The target was a response regulator transcription factor from Gulosibacter, possibly a single domain of it: MARIDVVIADQHHLVRAGFSLILQSLDGVNVAEADSVDGAVELVAKHRPRLVLISVKLGERSGFELTRRIRQLGEPQPRILIMVGSRDGDVAELVTRSGADGTVAKYATPEEIVASVRGAVAA

The starting binder was a nanobody (VHH) of 117 residues: DVQLVESGGGVVQPGGSLRLSCVASGYIDGNMLMGWYRQAPGKEREKVAHIFDEDFTFYADSAKGRFTISRDESKNTVYLQMNSLRPEDTAAYYCRALDLITDDSYWGQGTLVTVSS

Structure prediction before any mutation:
């Protein structure tokens, strides 16, 4: 693995598959998927991806808990985007307080998803 | 649809305490950001506290150290424990639920808190 590694943490297979399909269309992007907080932490610790996409919920546990746990792993740190549908300013504040770097629309167009990934990785 | 009903407001002396409750009907799933807002006469509505879960809460500077937000999912209820109340805490307090996925937002009708010396 010499290029961008992305971890997608969402409990819904179709959401993960949709994001994975779009991201894998980018040359050399390797994507791993997790459906739980613990599984996602293991993948991030092992692979040290440049980007993690996190749903607000992962079963009974919180995507914000996952964000906190990733930030506790030390360097190198990934960019973290929370997958949300809301554009309300209170959501932006929650995301900032959780230690994430921003949001991505959960049902965004392929172009929007690619743009978000490229922006997060380039930074 | 979600309906929110606040209770627990009243008149209290400075230094006193009140506990506000917000009961949700129509059940709020795990995607809801819950919050308390307040609006004093002649002022804009302002954020007081938000909770998504026990791993993430937010307090406005005016509430830190005095107010505690909590959530009991088994009762579909959000609480605001207000301690060391001051006259400037006098306001109508509103509960809000915001769905982080759909962007749907629901407001309660408010409960009045009066802190008078």
């Amino acid at each position: 693995m010499a290029r961008i590694d992305v971890v997608i943490a969402d409990q819904h297979h179709l959401v993960r598959a949709g994001f994975s399909l779009i991201l894998q269309s980018l040359d050399g992007v390797n994507v791993a998927e997790a459906d739980s907080v613990d599984g996602a932490v293991e993948l991030v610790a092992k692979h040290r991806p440049r980007l993690v996409l996190i749903s607000v919920k992962l079963g009974e546990r919180s995507g914000f808990e996952l964000t906190r746990r990733i930030r506790q792993l030390g360097e190198p740190q990934p960019r973290i985007l929370i997958m949300v549908g809301s554009r309300d300013g209170d959501v932006a504040e929650l995301v900032t307080r959780s230690g994430a770097d921003g949001t991505v629309a959960k049902y965004a167009t392929p172009e929007e998803i690619v743009a978000s990934v490229r922006g997060a990785v380039a930074a | 649809d979600v309906q929110l009903v606040e209770s627990g407001g009243g008149v209290v002396q400075p230094g006193g305490s009140l506990r506000l409750s917000c009961v949700a009907s129509g059940y709020i799933d795990g995607n809801m950001l819950m919050g308390w807002y307040r609006q004093a006469p002649g002022k804009e509505r302002e954020k007081v506290a938000h909770i998504f879960d026990e791993d993430f809460t937010f307090y406005a500077d005016s509430a830190k150290g005095r107010f505690t937000i909590s959530r009991d999912e088994s009762k579909n209820t959000v609480y605001l424990q207000m301690n060391s109340l001051r006259p400037e805490d006098t306001a109508a307090y509103y509960c809000r639920a915001l769905d982080l996925i759909t962007d749907d937002s629901y407001w309660g009708q408010g409960t009045l808190v009066t802190v008078s010396s």

Residues are numbered sequentially along each chain, not by an antibody scheme. All structures and changes in binding were computed, and none was measured in the lab.

The site on the target combined helical residues, including Phe64, Glu65, Arg68 and much of the stretch from Asp90 to Ser98, with loop residues such as Val56, Lys57, Ser62 and Gly85 to Asp88. In the starting model, the binder's CDR2 loop laid Phe52, Phe56 and Phe58 against this surface, while CDR3 reached the target's Val56, Phe64, Val91 and the loop around Gly85. The binder's framework also took part, with Tyr37 hydrogen-bonded to target Asp90 and Lys47 forming salt bridges to target Asp90 and Glu93. Each mutant was compared with its parent, the best design up to that point.

The first mutant, p.Asp55Lys in CDR2, was predicted to bind worse than the starting design. The aspartate had formed a salt bridge with target Arg68 while lying against the like-charged Glu65. Lysine might have paired with that glutamate, but the model could not place the mutant with confidence. One possible reason is that the reversal put a positive charge beside target Arg68.

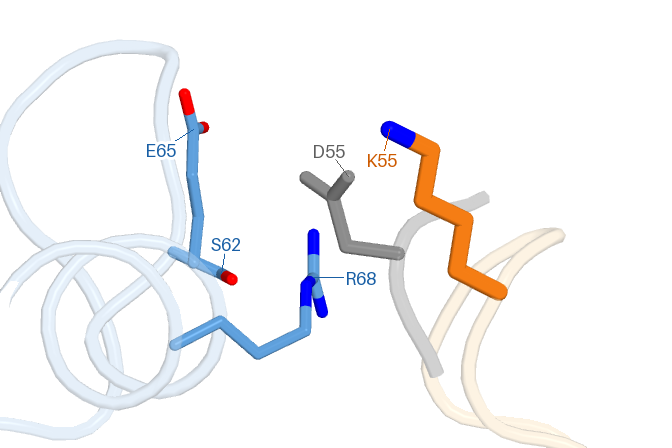
The p.Asp55Lys mutation, with the old side chain in gray, the new one in orange, and target Ser62, Glu65 and Arg68 in blue. In every panel, a dashed line is a polar contact in that particular model; the text follows the consensus of the predictions, so the two can differ.

With p.Leu100Trp in CDR3, computed binding went down sharply. The leucine had nestled against target Val56, Phe64 and Val91, and its backbone had hydrogen-bonded to the backbone of target Gly85 and Ser86. No reliable pose emerged for the mutant. Tryptophan is also hydrophobic, but its rigid double ring was probably too large for the space.

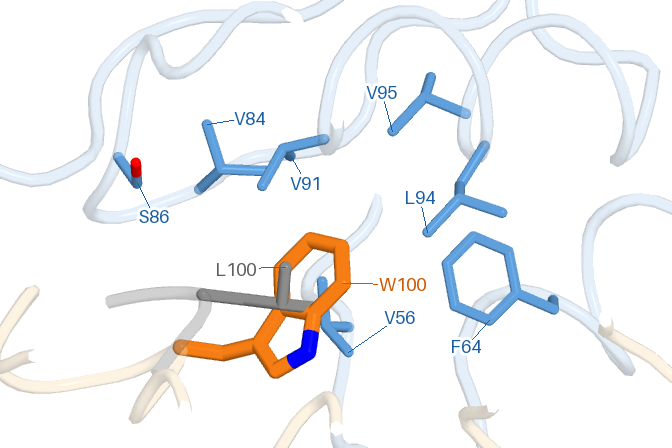
The p.Leu100Trp mutation among target residues including Val56, Phe64, Val91 and Leu94.

The mutation p.Asp55Trp made the modelled interaction much stronger, and this mutant became the parent. In place of the salt bridge, tryptophan lay against target Ser62, Phe64, Glu65 and Arg68. Nearby, binder His50 gained contact with target Val95's neighbor Leu94, binder Phe56 traded target Arg97 for Val95, and binder Phe58 traded target Glu93 for Ser98. Charged side chains have nonpolar stems on which a broad ring can rest, and such packing seems to have been worth more than an ion pair with a repulsion next door.

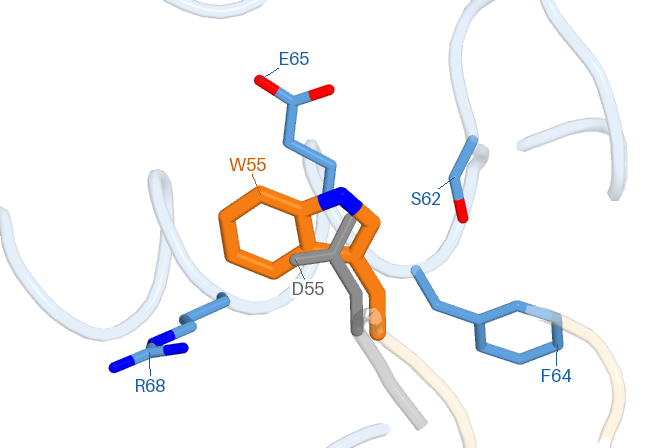
The p.Asp55Trp mutation beside target Ser62, Phe64, Glu65 and Arg68.

In CDR3, p.Thr102Val scored above the parent and was carried forward alongside Trp55. The threonine had made no steady contact with the target, and valine, which swaps its hydroxyl for a methyl, only grazed target Gly85 and Ser86. Among the changes elsewhere, binder Leu33 and Lys47 came to rest on target Leu94, while hydrogen bonds from binder Tyr59 to target Arg97 and from binder Asp103 to target Ser86 disappeared. The valine's own contacts did not explain the gain, which may have been indirect.

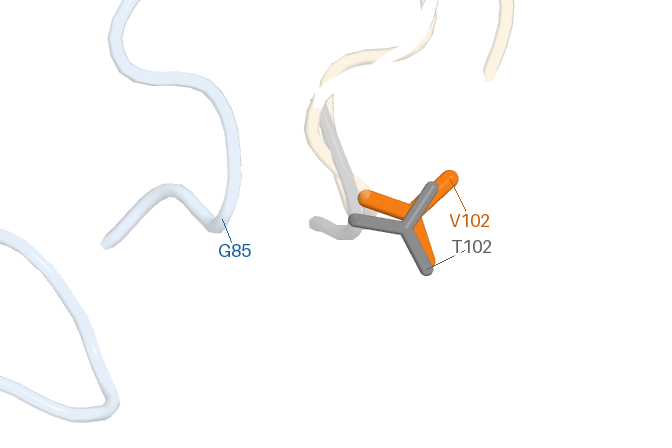
The p.Thr102Val mutation near target Gly85.

Next, p.Leu100Asn was computed to be strongly unfavorable. Asparagine kept the backbone hydrogen bond to target Gly85 and bonded to the backbone of target Ser86, but the packing against target Val56, Phe64 and Val91 was gone. Binder Ile101 also lost its hold on target Val56. Because asparagine is close to leucine in size, the comparison suggests that polar bonds could not replace nonpolar surface here.

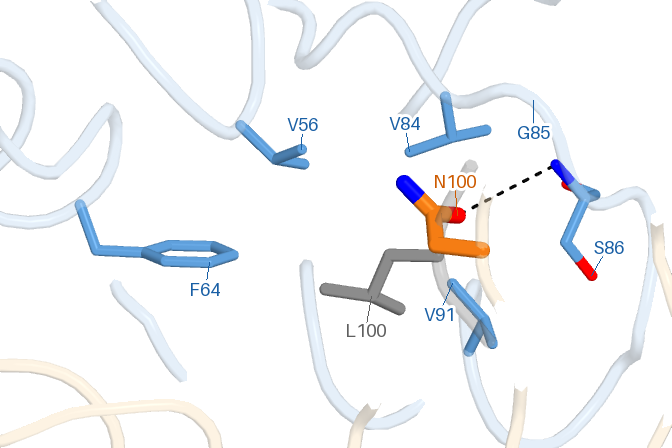
The p.Leu100Asn mutation with target Val56, Phe64, Val84, Gly85, Ser86 and Val91.

The CDR3 mutant p.Arg96Leu was predicted to bind far worse. The arginine had formed salt bridges with target Asp88 and Asp90, and without it the binder found no well-defined position. A short, neutral leucine presumably left this acidic patch without an important countercharge.

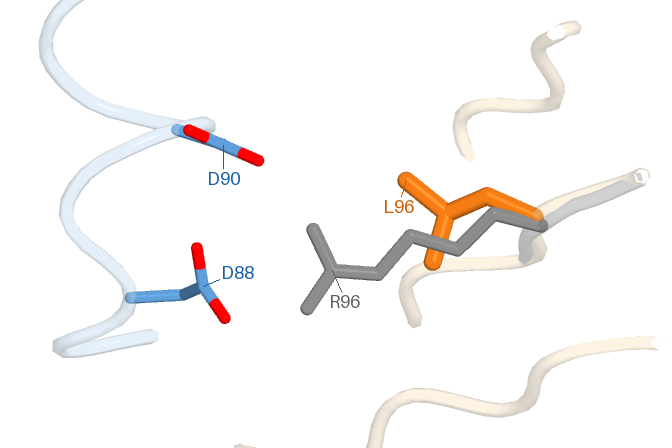
The p.Arg96Leu mutant laid onto the parent's pose, with target Asp88 and Asp90.

The modelled interaction also got much weaker with p.Leu100Val. Valine touched target Val56, Val84 and Val91 and made backbone hydrogen bonds to target Gly85 and Ser86, but lacked the leucine's contact with target Phe64. Binder Leu33, Lys47 and His50 came away from target Leu94, although binder Phe52 gained it. Hydrophobicity alone was apparently not enough: valine is a carbon shorter and branches closer to the backbone, which limits its reach.

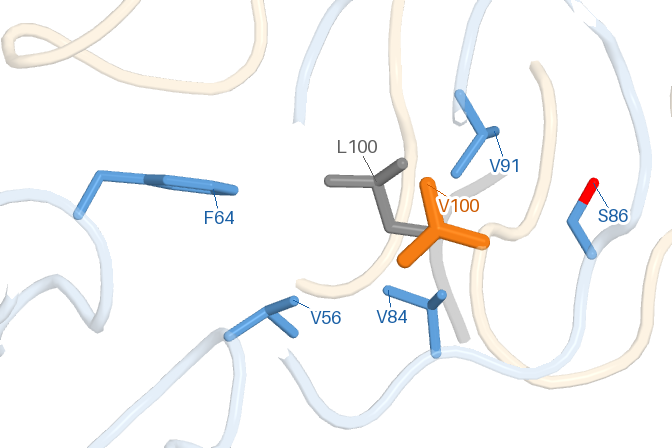
The p.Leu100Val mutation amid target Val56, Phe64, Val84, Ser86 and Val91.

At the same position, p.Leu100Thr scored far below the parent. Threonine, shaped much like valine, likewise kept target Val56 and Val91 and bonded through its backbone to target Gly85 and Ser86, while missing target Phe64. Short reach was again a likely cause, perhaps compounded by a hydroxyl in nonpolar surroundings.

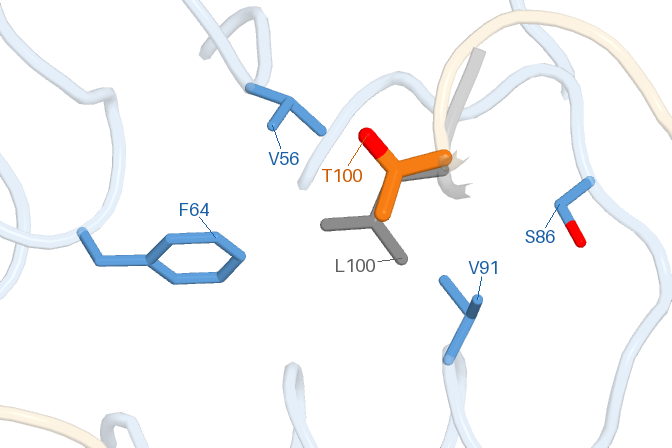
The p.Leu100Thr mutation with target Val56, Phe64, Ser86 and Val91.

Back in CDR2, p.Asp53Tyr sent computed binding steeply down. The aspartate had hydrogen-bonded to target Ser62, and the mutant's pose was too uncertain to interpret. Losing that bond or crowding the target's loop with a large ring could each have been responsible, and this mutation could not distinguish them.

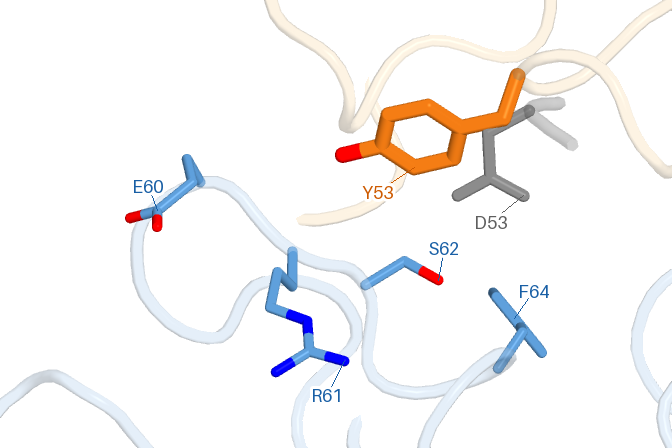
The p.Asp53Tyr mutation next to target Glu60, Arg61, Ser62 and Phe64.

The mutation p.Leu100Arg was computed to be highly unfavorable. Where leucine had sat against target Val56, Phe64 and Val91, arginine gave no dependable model of the complex. Burying a charge means stripping away its water, and this nonpolar patch probably offered nothing in return.

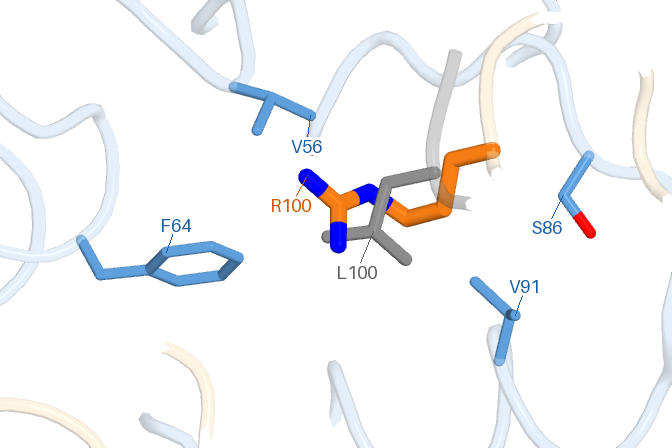
The p.Leu100Arg mutant superimposed on the parent's pose, with target Val56, Phe64, Ser86 and Val91.

In CDR1, p.Gly30Ser left computed binding essentially unchanged, and the parent was retained. Glycine and serine both merely brushed target Lys57. A small side chain at the rim of the interface seemingly had little to gain or disturb.

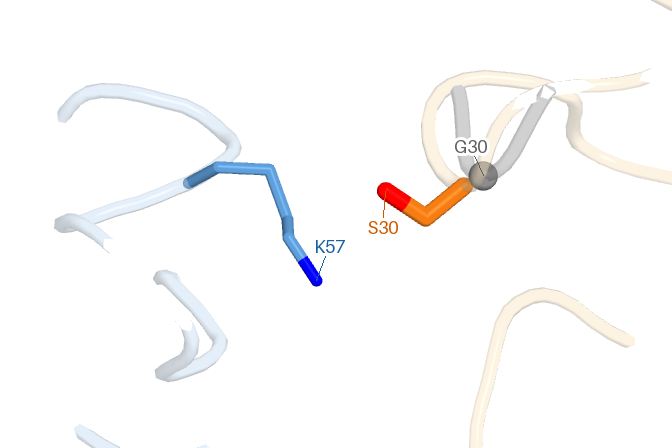
The p.Gly30Ser mutation near target Lys57.

The CDR2 mutant p.Phe58Tyr was predicted to bind much worse. In the parent, the phenylalanine rested on target Leu94 and Arg97, whereas the tyrosine mutant could not be positioned reliably. The two differ only by a hydroxyl, so the added length or polarity was probably hard to accommodate against this helix. A mutation that is conservative in sequence need not be so in an interface.

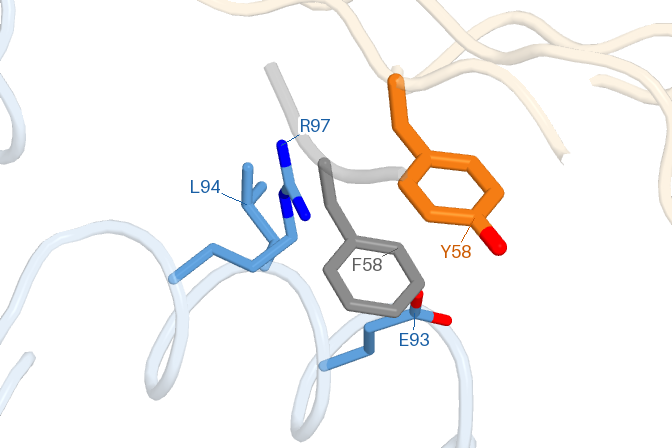
The p.Phe58Tyr mutation beside target Glu93, Leu94 and Arg97.

With p.Ile101His in CDR3, the modelled interaction became far weaker. Isoleucine had packed against target Val56, while histidine only skimmed target Lys57, Gly85, Lys106 and Tyr107. Contacts shifted elsewhere too, with binder Leu33 and Lys47 leaving target Leu94. Glancing touches from a polar ring appeared to be a poor substitute for snug hydrophobic contact.

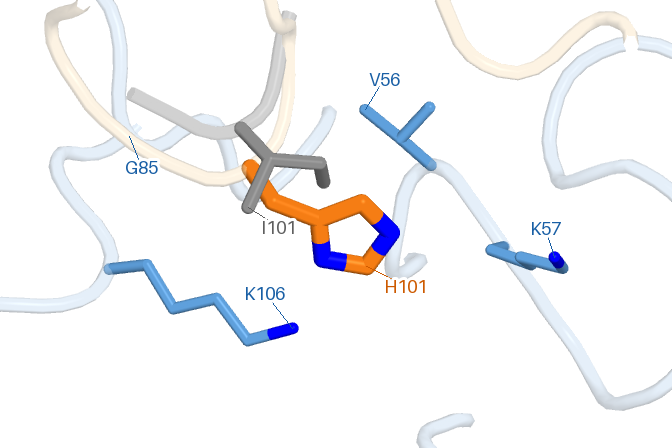
The p.Ile101His mutation with target Val56, Lys57, Gly85 and Lys106.

Computed binding went up with p.Phe58Val, which joined Trp55 and Val102 in the new parent. Valine preserved the contacts with target Leu94 and Arg97 and added target Ser98. Taken with the tyrosine result, this suggests that the position needed no aromatic ring, and that a compact nonpolar side chain fitted the helix more comfortably.

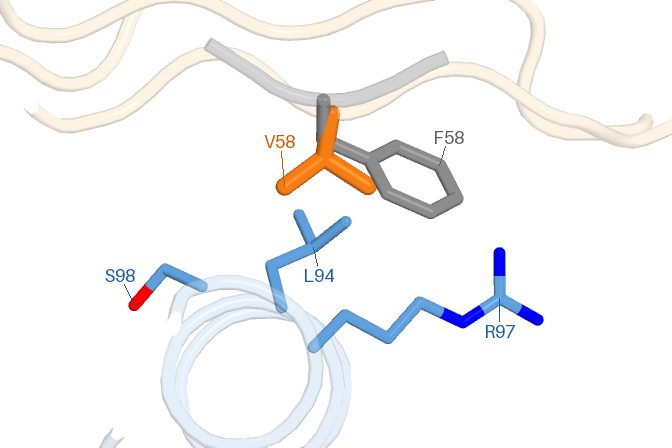
The p.Phe58Val mutation beside target Leu94, Arg97 and Ser98.

The reversion p.Trp55Asp scored far below this parent. Tryptophan's packing against target Phe64, Glu65 and Arg68 gave way to a faint contact with Arg68, and the original salt bridge did not return. Binder Lys47 and His50 also lost target Leu94. This supported the view that the ring's broad contact still mattered after the other mutations.

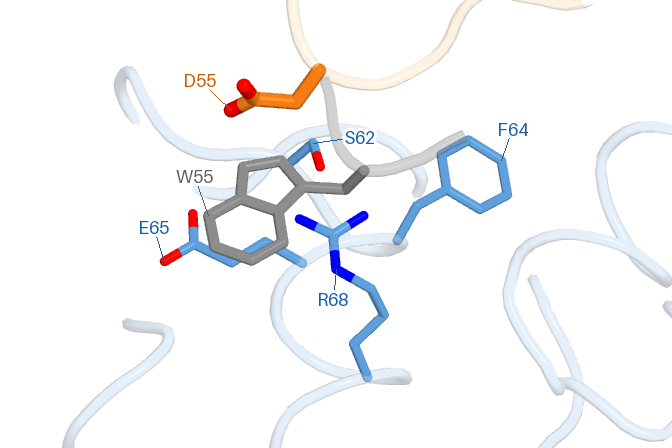
The p.Trp55Asp mutation with target Ser62, Phe64, Glu65 and Arg68.

The CDR1 mutant p.Asn31Phe was predicted to bind far worse than the parent. Asparagine had scarcely reached target Lys57, whereas phenylalanine pressed against target Val56, Lys57, Arg61 and Ser62. However, the binder shifted on the target: its Phe52 lost target Val56 and gained Ser62, and its Lys47 and His50 lost target Leu94. The new ring may have won its contacts by displacing better ones.

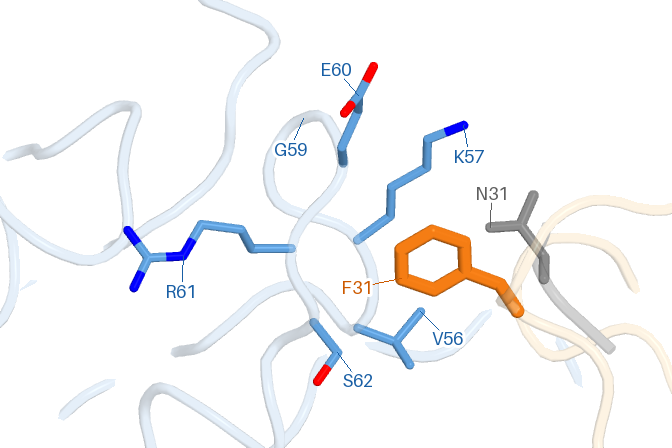
The p.Asn31Phe mutation among target residues including Val56, Lys57, Arg61 and Ser62.

The best design overall was p.Asp55Trp + p.Phe58Val + p.Thr102Val, which had a confidently modelled interface and was predicted to bind far better than the starting nanobody.

Its sequence was: DVQLVESGGGVVQPGGSLRLSCVASGYIDGNMLMGWYRQAPGKEREKVAHIFDEWFTVYADSAKGRFTISRDESKNTVYLQMNSLRPEDTAAYYCRALDLIVDDSYWGQGTLVTVSS

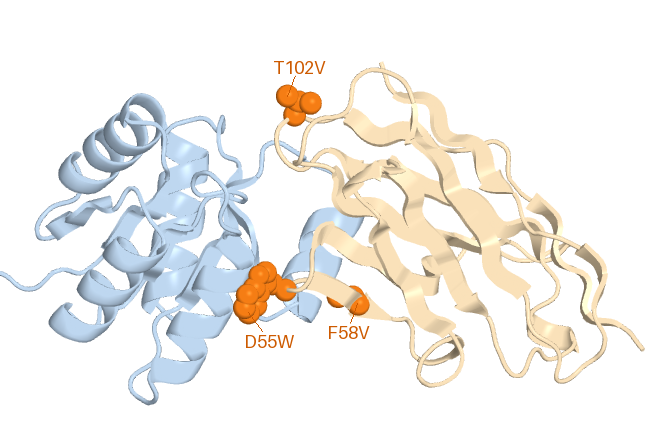
The whole final complex, with the target in pale blue, the binder in pale orange, and the side chains that differ from the start as orange spheres.

Against this target, the predictions favored a binder that covered the nonpolar surface of target Val56, Phe64, Val91 and Leu94 with side chains of well-matched size. In CDR3, that meant leucine at position 100, long enough to reach target Phe64, and hydrophobic isoleucine at 101. Valine was preferred to threonine at 102, for reasons that remained unclear. In CDR2, it meant a broad aromatic ring at 55 and a compact nonpolar residue at 58. The favored polar anchors were binder Arg96, facing target Asp88 and Asp90, and binder Asp53, facing target Ser62. The binder's Tyr37, Lys47, Phe52 and Phe56 also formed part of the final interface, but were never varied.

The predictions disfavored shorter, bulkier, polar or charged replacements for binder Leu100, as well as lysine or aspartate at 55, histidine at 101, and loss of the positive charge at 96. They also went against phenylalanine at 31 and tyrosine at 53 or 58. Of the places where a large ring was introduced, only position 55, against the target's Phe64, Glu65 and Arg68, was computed to benefit.